# Minibinder design against a Nitrospira HEAT repeat protein

The target was a HEAT repeat domain-containing protein from Nitrospira sp.

Target sequence: MRSVFFIVVGIFFGGCDSYTSPHQQFFEKPPDVQASEIHHYPLDEQISLMILGMQQEPPQNGLVAEVAKNGEVVLPTLLHRLPIVEDEHQLGAILYCLLEIDLRHYEWKNDPKYVPLLQQELAKMTDSALRQEATRAVLSGAASHSNFEKRPSD

Starting minibinder: MRVRRYLFEATVHDERHGVQSVYLAAVTLTDDDVDVASFPIGGPPPSSSARRRAQIEAIEAEVAERARTLEPNSSFEVDVRVPA

Predicted starting complex, target first:
């Protein structure tokens, strides 16, 4: 009889110093592997990984480009995440993805369905500073907020 | 009216703090007008609001200059230095 306490003890102690990020293993992989594997997740989880990826050091901006490749399909999910952002960087990741989609994959600014939906989700944001930042970033150059001839002093 | 759009991912090298903040700068260019909306997307935040303004001003000057000669409706990466 021998106390074969395979107390590989250190293991269950919180992954030994991990902050219990549910995606820690994903971000331990090389960036090119992350970019490949993110497509295997449901859209909402892809957005979560993208947001967390922008918070890494260095920020994993390639994940934003990969999520944006979904094009129109990911727009409703992205827009519904806007009201639940907790800070400026979470907001920034979503805005980046929205702008990348419009620029390269689906011109949602030209689709009458999506601008009102975006405005609806922006209106749900309770942090007025984040709402103003998001509005300026995604509606810049749009008719509703342009610096046009309403100003007589010009 | 012709509208040209650009996205710049700007990595800021701030000599005062040695940190690298990352911003996205969305540029909308018309004939003589330039509109730039810049917002943080990663990296540590600047140490003060004055420092944030200095970073944003440096980014906006750089991307406004570059947009006039770059292929429109495209995205780019830039490095921006902000002196101490």
């Amino acid at each position: 009889m021998r106390s074969v306490f395979f107390i590989v003890v250190g293991i269950f102690f919180g992954g030994c110093d991990s902050y219990t990020s549910p995606h820690q293993q994903f971000f331990e992989k090389p960036p090119d592997v992350q970019a490949s594997e993110i497509h295997h997740y449901p859209l909402d989880e892809q957005i979560s990984l993208m947001i967390l990826g922008m918070q890494q050091e260095p920020p994993q901006n390639g994940l934003v480009a990969e999520v944006a490749k979904n094009g129109e399909v990911v727009l409703p999910t992205l827009l519904h995440r806007l009201p639940i952002v907790e800070d400026e960087h979470q907001l920034g990741a979503i805005l980046y993805c929205l702008l990348e989609i419009d620029l390269r994959h689906y011109e949602w600014k030209n689709d009458p369905k999506y601008v009102p939906l975006l405005q609806q989700e922006l209106a749900k944001m309770t942090d007025s500073a984040l709402r103003q930042e998001a509005t300026r970033a995604v509606l810049s150059g749009a008719a509703s907020h342009s610096n046009f001839e309403k100003r007589p002093s010009d | 009216m012709r509208v040209r759009r650009y996205l710049f991912e700007a990595t800021v090298h701030d000599e005062r703090h040695g940190v690298q903040s990352v911003y996205l700068a969305a540029v909308t260019l018309t004939d003589d007008d330039v509109d730039v909306a810049s917002f943080p997307i990663g990296g540590p935040p600047p140490s003060s609001s004055a420092r944030r303004r200095a970073q944003i001003e440096a980014i906006e000057a750089e991307v406004a200059e570059r947009a006039r000669t770059l292929e429109p409706n495209s995205s780019f990466e830039v490095d921006v230095r902000v002196p101490a």

All structures and outcomes here come from computation, with no affinity measured.

## 1. Glu9Asp + Ile41Arg

Glu9Asp + Ile41Arg came out far behind the starting baseline in the prediction. Binder Glu9 had hydrogen-bonded to target Asn61 and Tyr96, while Ile41 lay against target Met54, Gly92 and Tyr96. The mutant could not be placed reliably; either a shortened acid or a charge on that nonpolar patch might explain this.

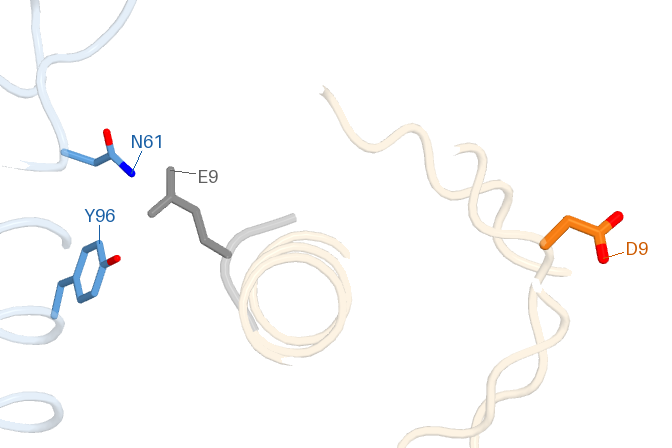
Glu9Asp overlaid on the earlier pose near Asn61 and Tyr96, with the old side chain gray, the new one orange and target residues blue. The close-ups each come from a single predicted structure, whose polar contacts are dashed; the text counts only contacts that most of the models share.

## 2. Val36Ala + Gly42Ser

Val36Ala + Gly42Ser was predicted to weaken binding greatly, leaving the pose uncertain. In the binder's third strand, Val36 had made a backbone hydrogen bond to target Arg136, and Gly42 grazed target Met54 and His89. Alanine retains the same backbone groups, so the contacts offered no clear explanation.

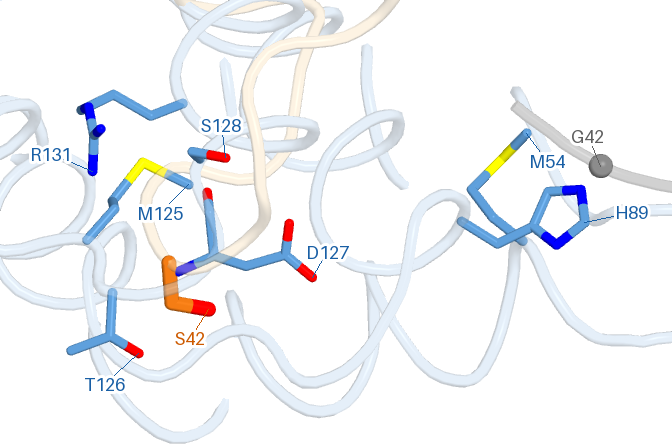
Gly42Ser overlaid on the earlier pose, with target residues including Met54 and His89.

## 3. Pro45Arg

Pro45Arg left predicted binding about level, and the baseline stayed. The binder's loop proline had no lasting target contact, whereas arginine formed a salt bridge with target Glu88. An exposed charge pair may barely repay the cost of shedding water.

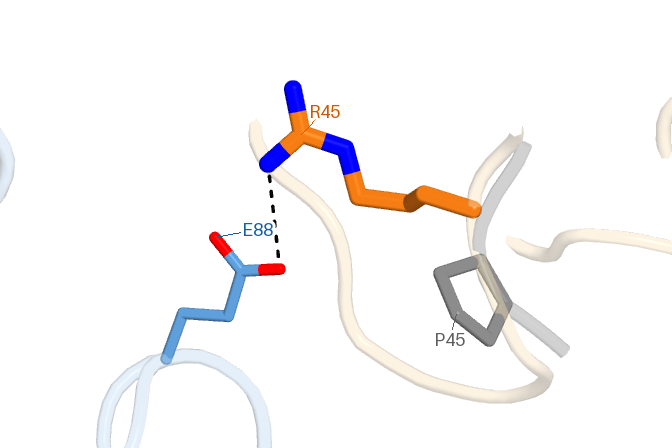
Pro45Arg beside target Glu88.

## 4. Asn73Ser

Asn73Ser was inferior by the score. Both side chains only brushed target Leu103 from a binder loop, and binder Glu9 gained packing against target Tyr96. The contacts did not explain the decline.

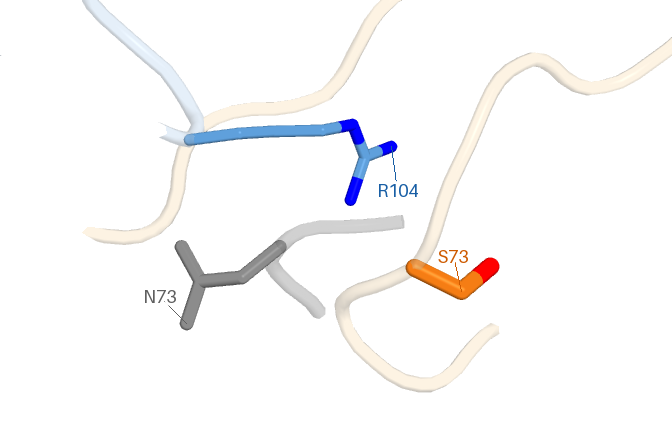
Asn73Ser near target Arg104, with the old binder overlaid on the new pose.

## 5. Leu7Val + Asn73Asp

With Leu7Val + Asn73Asp, predicted binding was much weaker, and no dependable pose emerged. Leu7, on the binder's first strand, had rested against target Leu99, Glu100 and Leu103. Valine may have fitted that surface poorly, though replacing Asn73 had already proved costly.

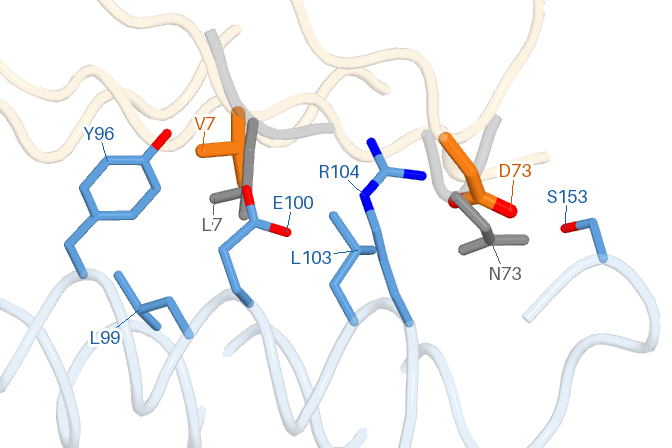
Leu7Val + Asn73Asp, with target residues including Leu99, Glu100 and Leu103.

## 6. Phe39Asp + Gly42Arg

Phe39Asp + Gly42Arg fell far behind in the prediction, without a trustworthy pose. Binder Phe39 had covered target Gly92, Leu95, Leu99, Glu133 and Ala137. Aspartate would put a small acid on this largely hydrophobic surface, while arginine would add bulk near target Met54 and His89.

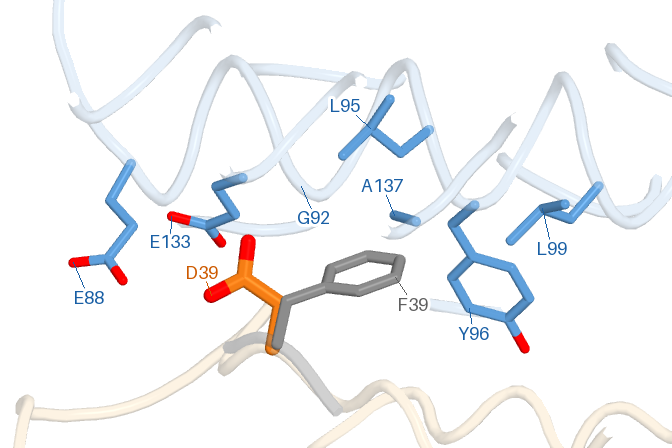
Phe39Asp overlaid on the earlier pose, with target residues including Leu95, Leu99 and Glu133.

## 7. Leu7Phe + Thr28Ile

Leu7Phe + Thr28Ile was far inferior by the score, and its placement was unresolved. A ring at binder position 7 might have crowded the site beside target Leu99 and Leu103. However, binder Thr28, which skimmed target Ser140 and Gly141, also lost its hydroxyl.

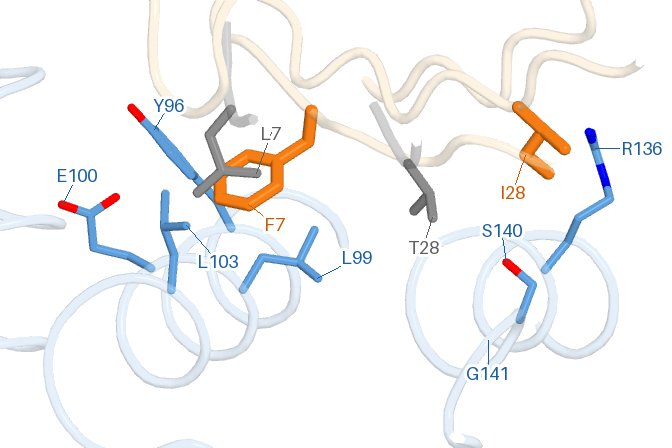
Leu7Phe + Thr28Ile, with target residues including Leu99, Leu103, Ser140 and Gly141.

## 8. Ser38His + Arg52Lys

Ser38His + Arg52Lys was predicted to weaken binding. Histidine lost binder Ser38's faint contact with target Arg136, while lysine preserved the binder helix's salt bridge to target Glu88. These small differences did not identify a cause.

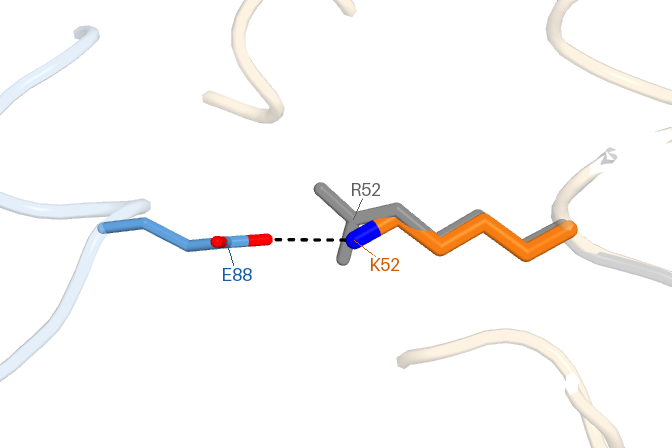
Arg52Lys beside target Glu88, with the old binder overlaid on the new pose.

## 9. Ala26Leu + Val36Ile

Ala26Leu + Val36Ile came out ahead in the prediction and became the baseline. On the binder's second strand, Ala26 had scarcely reached target Leu99; leucine settled against target Ala137. Binder Ile36 lost the backbone bond to target Arg136, but binder Leu7 and Glu9 gained packing on target Tyr96. Better hydrophobic coverage may have helped, though neither change was tested alone.

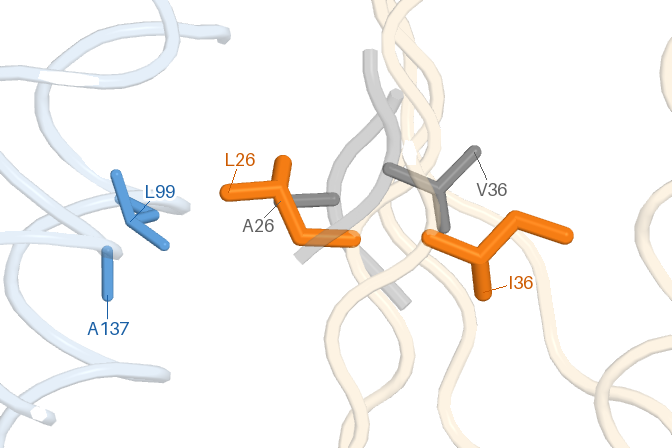
Ala26Leu + Val36Ile, with target Leu99 and Ala137.

## 10. Ile41Gln + Gly42Leu

Predicted binding was far weaker for Ile41Gln + Gly42Leu, which had no reliable pose. Binder Ile41 had combined its nonpolar contacts with a backbone hydrogen bond to target Gln55. Polar glutamine may have suited the patch poorly, or leucine may have demanded room that glycine did not.

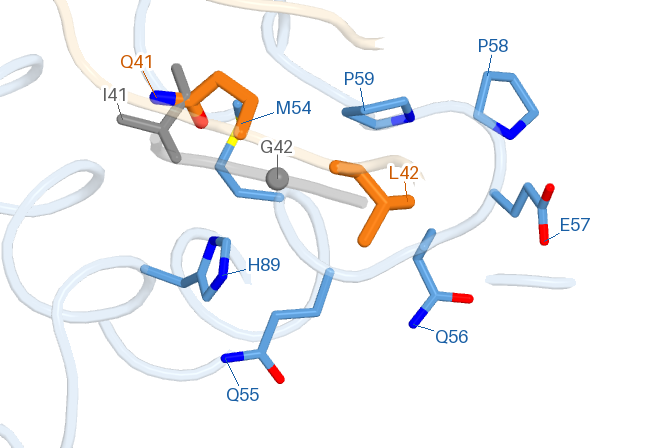
Ile41Gln + Gly42Leu, with target residues including Met54, Gln55 and His89.

## 11. Leu24Phe

Leu24Phe was superior by the score and was carried forward. From the binder's second strand, leucine had contacted target Leu95 and Tyr96; phenylalanine also reached Leu99 and Ala137. Binder Phe39 gained target Glu88, Leu91 and Gly92. The broader ring probably filled the hydrophobic surface better, outweighing lost hydrogen bonds to target Asn61 and Gln55.

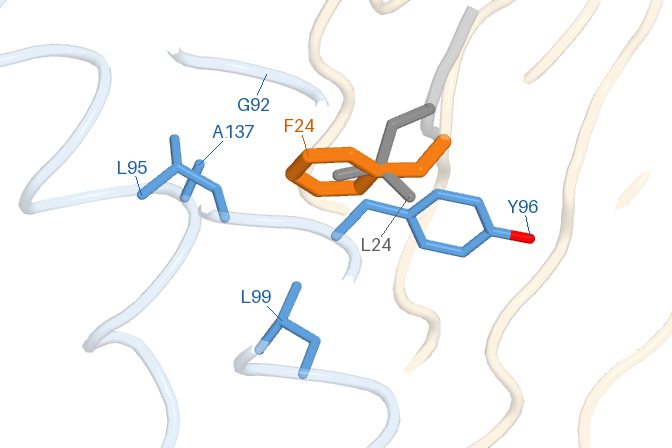
Leu24Phe among target Gly92, Leu95, Tyr96, Leu99 and Ala137.

## 12. Leu7Glu

Leu7Glu was predicted to weaken binding sharply, and the model could not settle on a pose. Binder Leu7 had lain against target Tyr96, Leu99, Glu100 and Leu103. Glutamate probably disrupted that hydrophobic fit while bringing negative charge near Glu100.

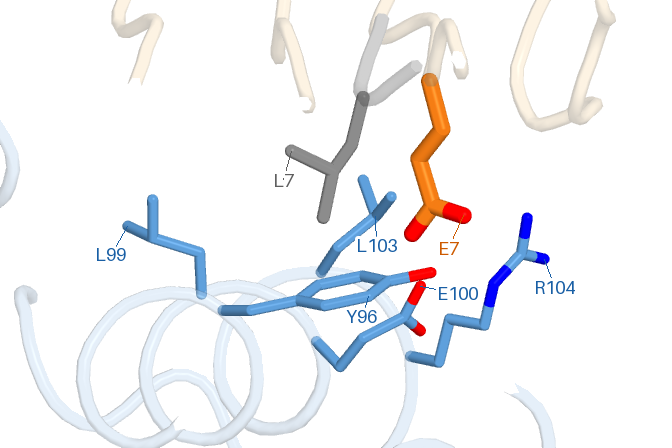
Leu7Glu with target Tyr96, Leu99, Glu100, Leu103 and Arg104.

## 13. Glu9Gly + Pro45Arg

Glu9Gly + Pro45Arg gave stronger predicted binding, and both changes entered the baseline. Glycine gave up the hydrogen bonds to target Asn61 and Tyr96, and arginine lay against target His89. Binder Phe24 gained target Gly92, and binder Ser75 hydrogen-bonded to target Arg104. Pro45Arg alone had been neutral, hinting that removing Glu9 let the binder settle better, but that test used an earlier baseline.

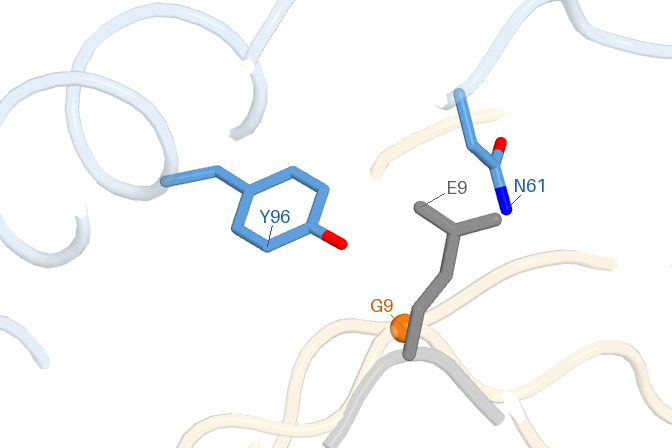
Glu9Gly near target Asn61 and Tyr96.

## 14. Asp33Thr + Ala37His

Asp33Thr + Ala37His roughly tied by the score and was not kept. Binder position 33 remained without steady target contact. Histidine reached target Arg136 and Ala137 more fully than alanine had, but binder Phe39 lost Ala137, so gain and loss may have cancelled.

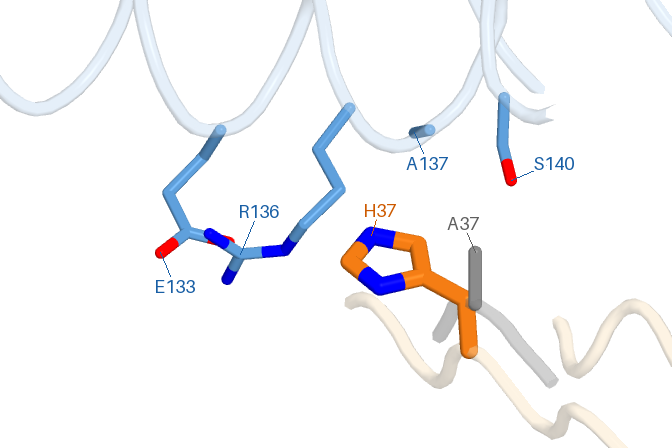
Ala37His with target Glu133, Arg136, Ala137 and Ser140.

## 15. Arg5Glu

Arg5Glu made little difference to predicted binding, and the baseline held. Binder Arg5 had only grazed target Leu103, and glutamate sat near the like-charged target Asp102. Tolerance of a charge reversal suggested a peripheral position.

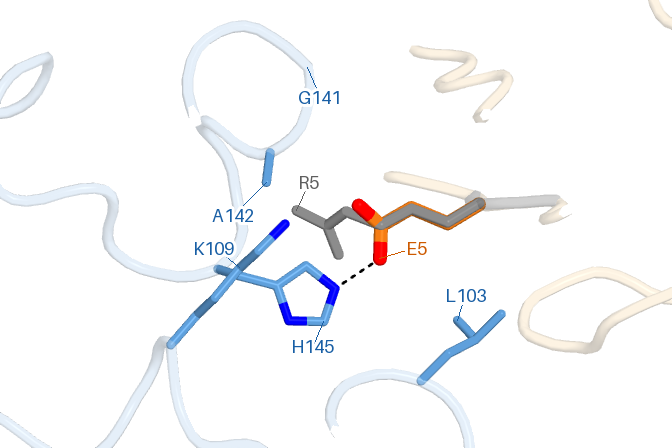
Arg5Glu with target residues including Leu103 and Lys109.

## 16. Ile41Arg + Glu77Gln

Ile41Arg + Glu77Gln came out far behind in the prediction, with no credible placement. Binder Glu77, on the fourth strand, had been marginal to target Asn61 and Gly62. Losing Ile41's fit against target Met54, Gly92 and Tyr96 seemed the likelier cause, although it was never replaced alone.

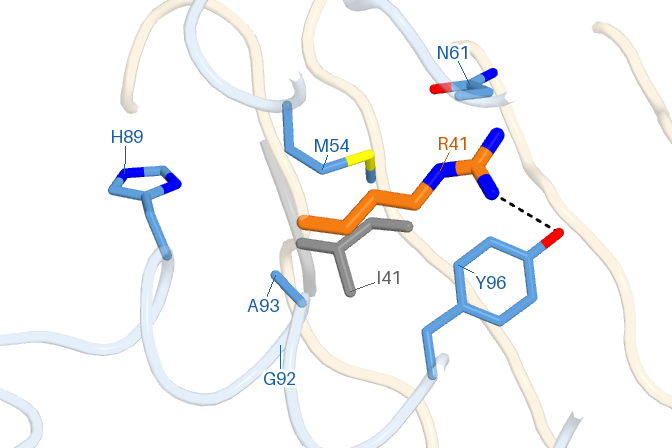
Ile41Arg with target residues including Met54, Gly92 and Tyr96.

## 17. Pro40Phe + Asn73Val

Pro40Phe + Asn73Val was markedly inferior by the score. Phenylalanine kept proline's contacts with target Glu88 and His89, and valine remained marginal near target Arg104. Binder Phe24, Leu26 and Phe39 lost target Ala137, Leu99 and Glu88, respectively. Despite gains elsewhere, either change may have unsettled the central packing.

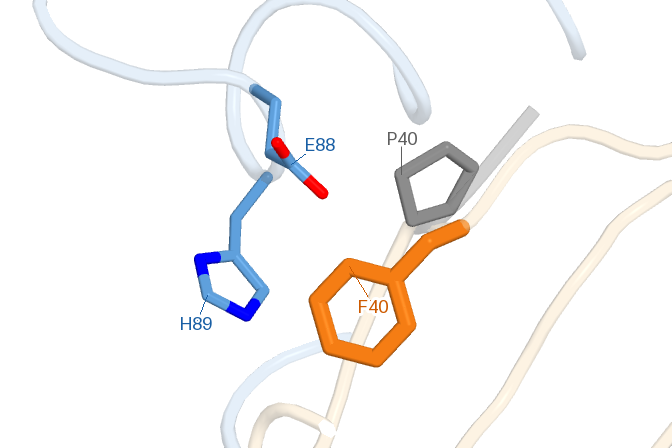
Pro40Phe beside target Glu88 and His89.

## 18. Pro40Asp + Arg45His

For Pro40Asp + Arg45His, predicted binding was weaker. Histidine preserved the contact with target His89, but aspartate replaced proline's packing with a like charge near target Glu88. Repulsion or loss of proline's rigidity could explain why binder Phe39 slipped off target Glu88 and Leu91.

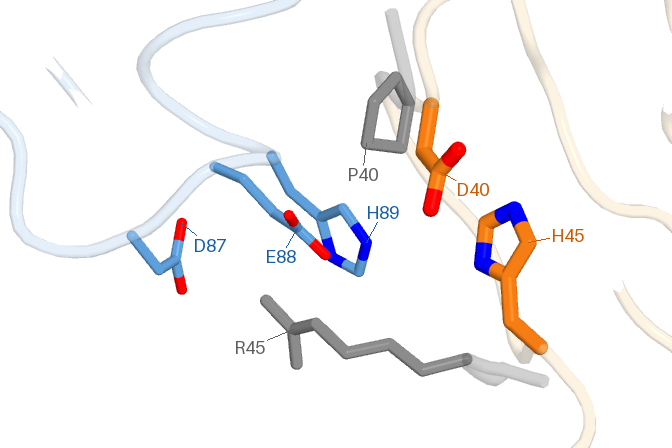
Pro40Asp + Arg45His with target Asp87, Glu88 and His89.

## 19. Arg52Lys + Glu77Phe

Arg52Lys + Glu77Phe finished about even in the prediction and was not adopted. Binder Arg52 had formed salt bridges with target Glu88 and Glu133, whereas lysine held only Glu88. Phenylalanine added packing against target Asn61, possibly offsetting that loss.

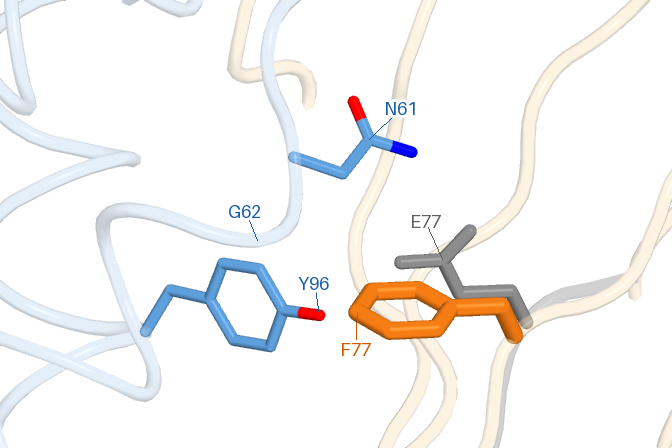
Glu77Phe with target Asn61, Gly62 and Tyr96.

## The final design

The best design was mutant 13, carrying Glu9Gly + Leu24Phe + Ala26Leu + Val36Ile + Pro45Arg. It was far superior to the start by the score, with a confidently modelled interface.

Final sequence: MRVRRYLFGATVHDERHGVQSVYFALVTLTDDDVDIASFPIGGPRPSSSARRRAQIEAIEAEVAERARTLEPNSSFEVDVRVPA

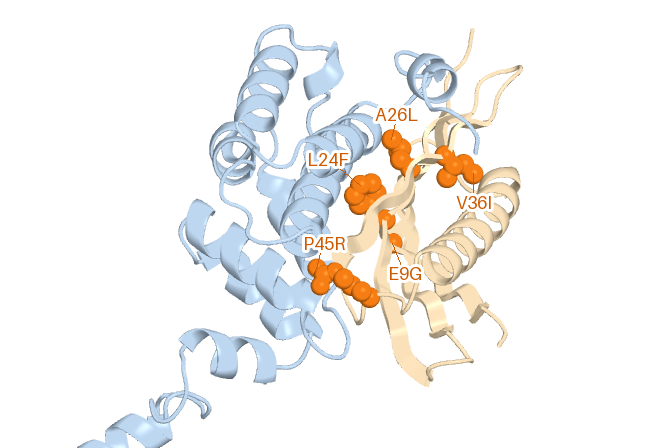
The final complex, with the target pale blue, the binder pale orange and side chains that differ from the start as orange spheres.

## What this target wants

The predictions favored hydrophobic strand residues covering the target's helices around Gly92, Leu95, Tyr96, Leu99 and Ala137. Binder Phe24 and Phe39 supplied broad aromatic surfaces, flanked by aliphatic Leu7, Leu26 and Ile41, with Ile41 also reaching target Met54. Phenylalanine at position 24 was the only gain isolated to a single change.

At the rim, the favored design set binder Pro40 against target Glu88 and His89, Arg45 against His89, and positively charged Arg52 between target Glu88 and Glu133. Binder Ser75 offered a hydroxyl to target Glu100 and Arg104. Extra rim contacts did not reliably improve the score, and Glu9's hydrogen bonds were dispensable.

The predictions argued against an acid at binder position 7 and against replacing Asn73. On evidence from paired changes only, they also disfavored resizing Leu7, putting polar or charged side chains at positions 39 and 41, and replacing Pro40 or Gly42.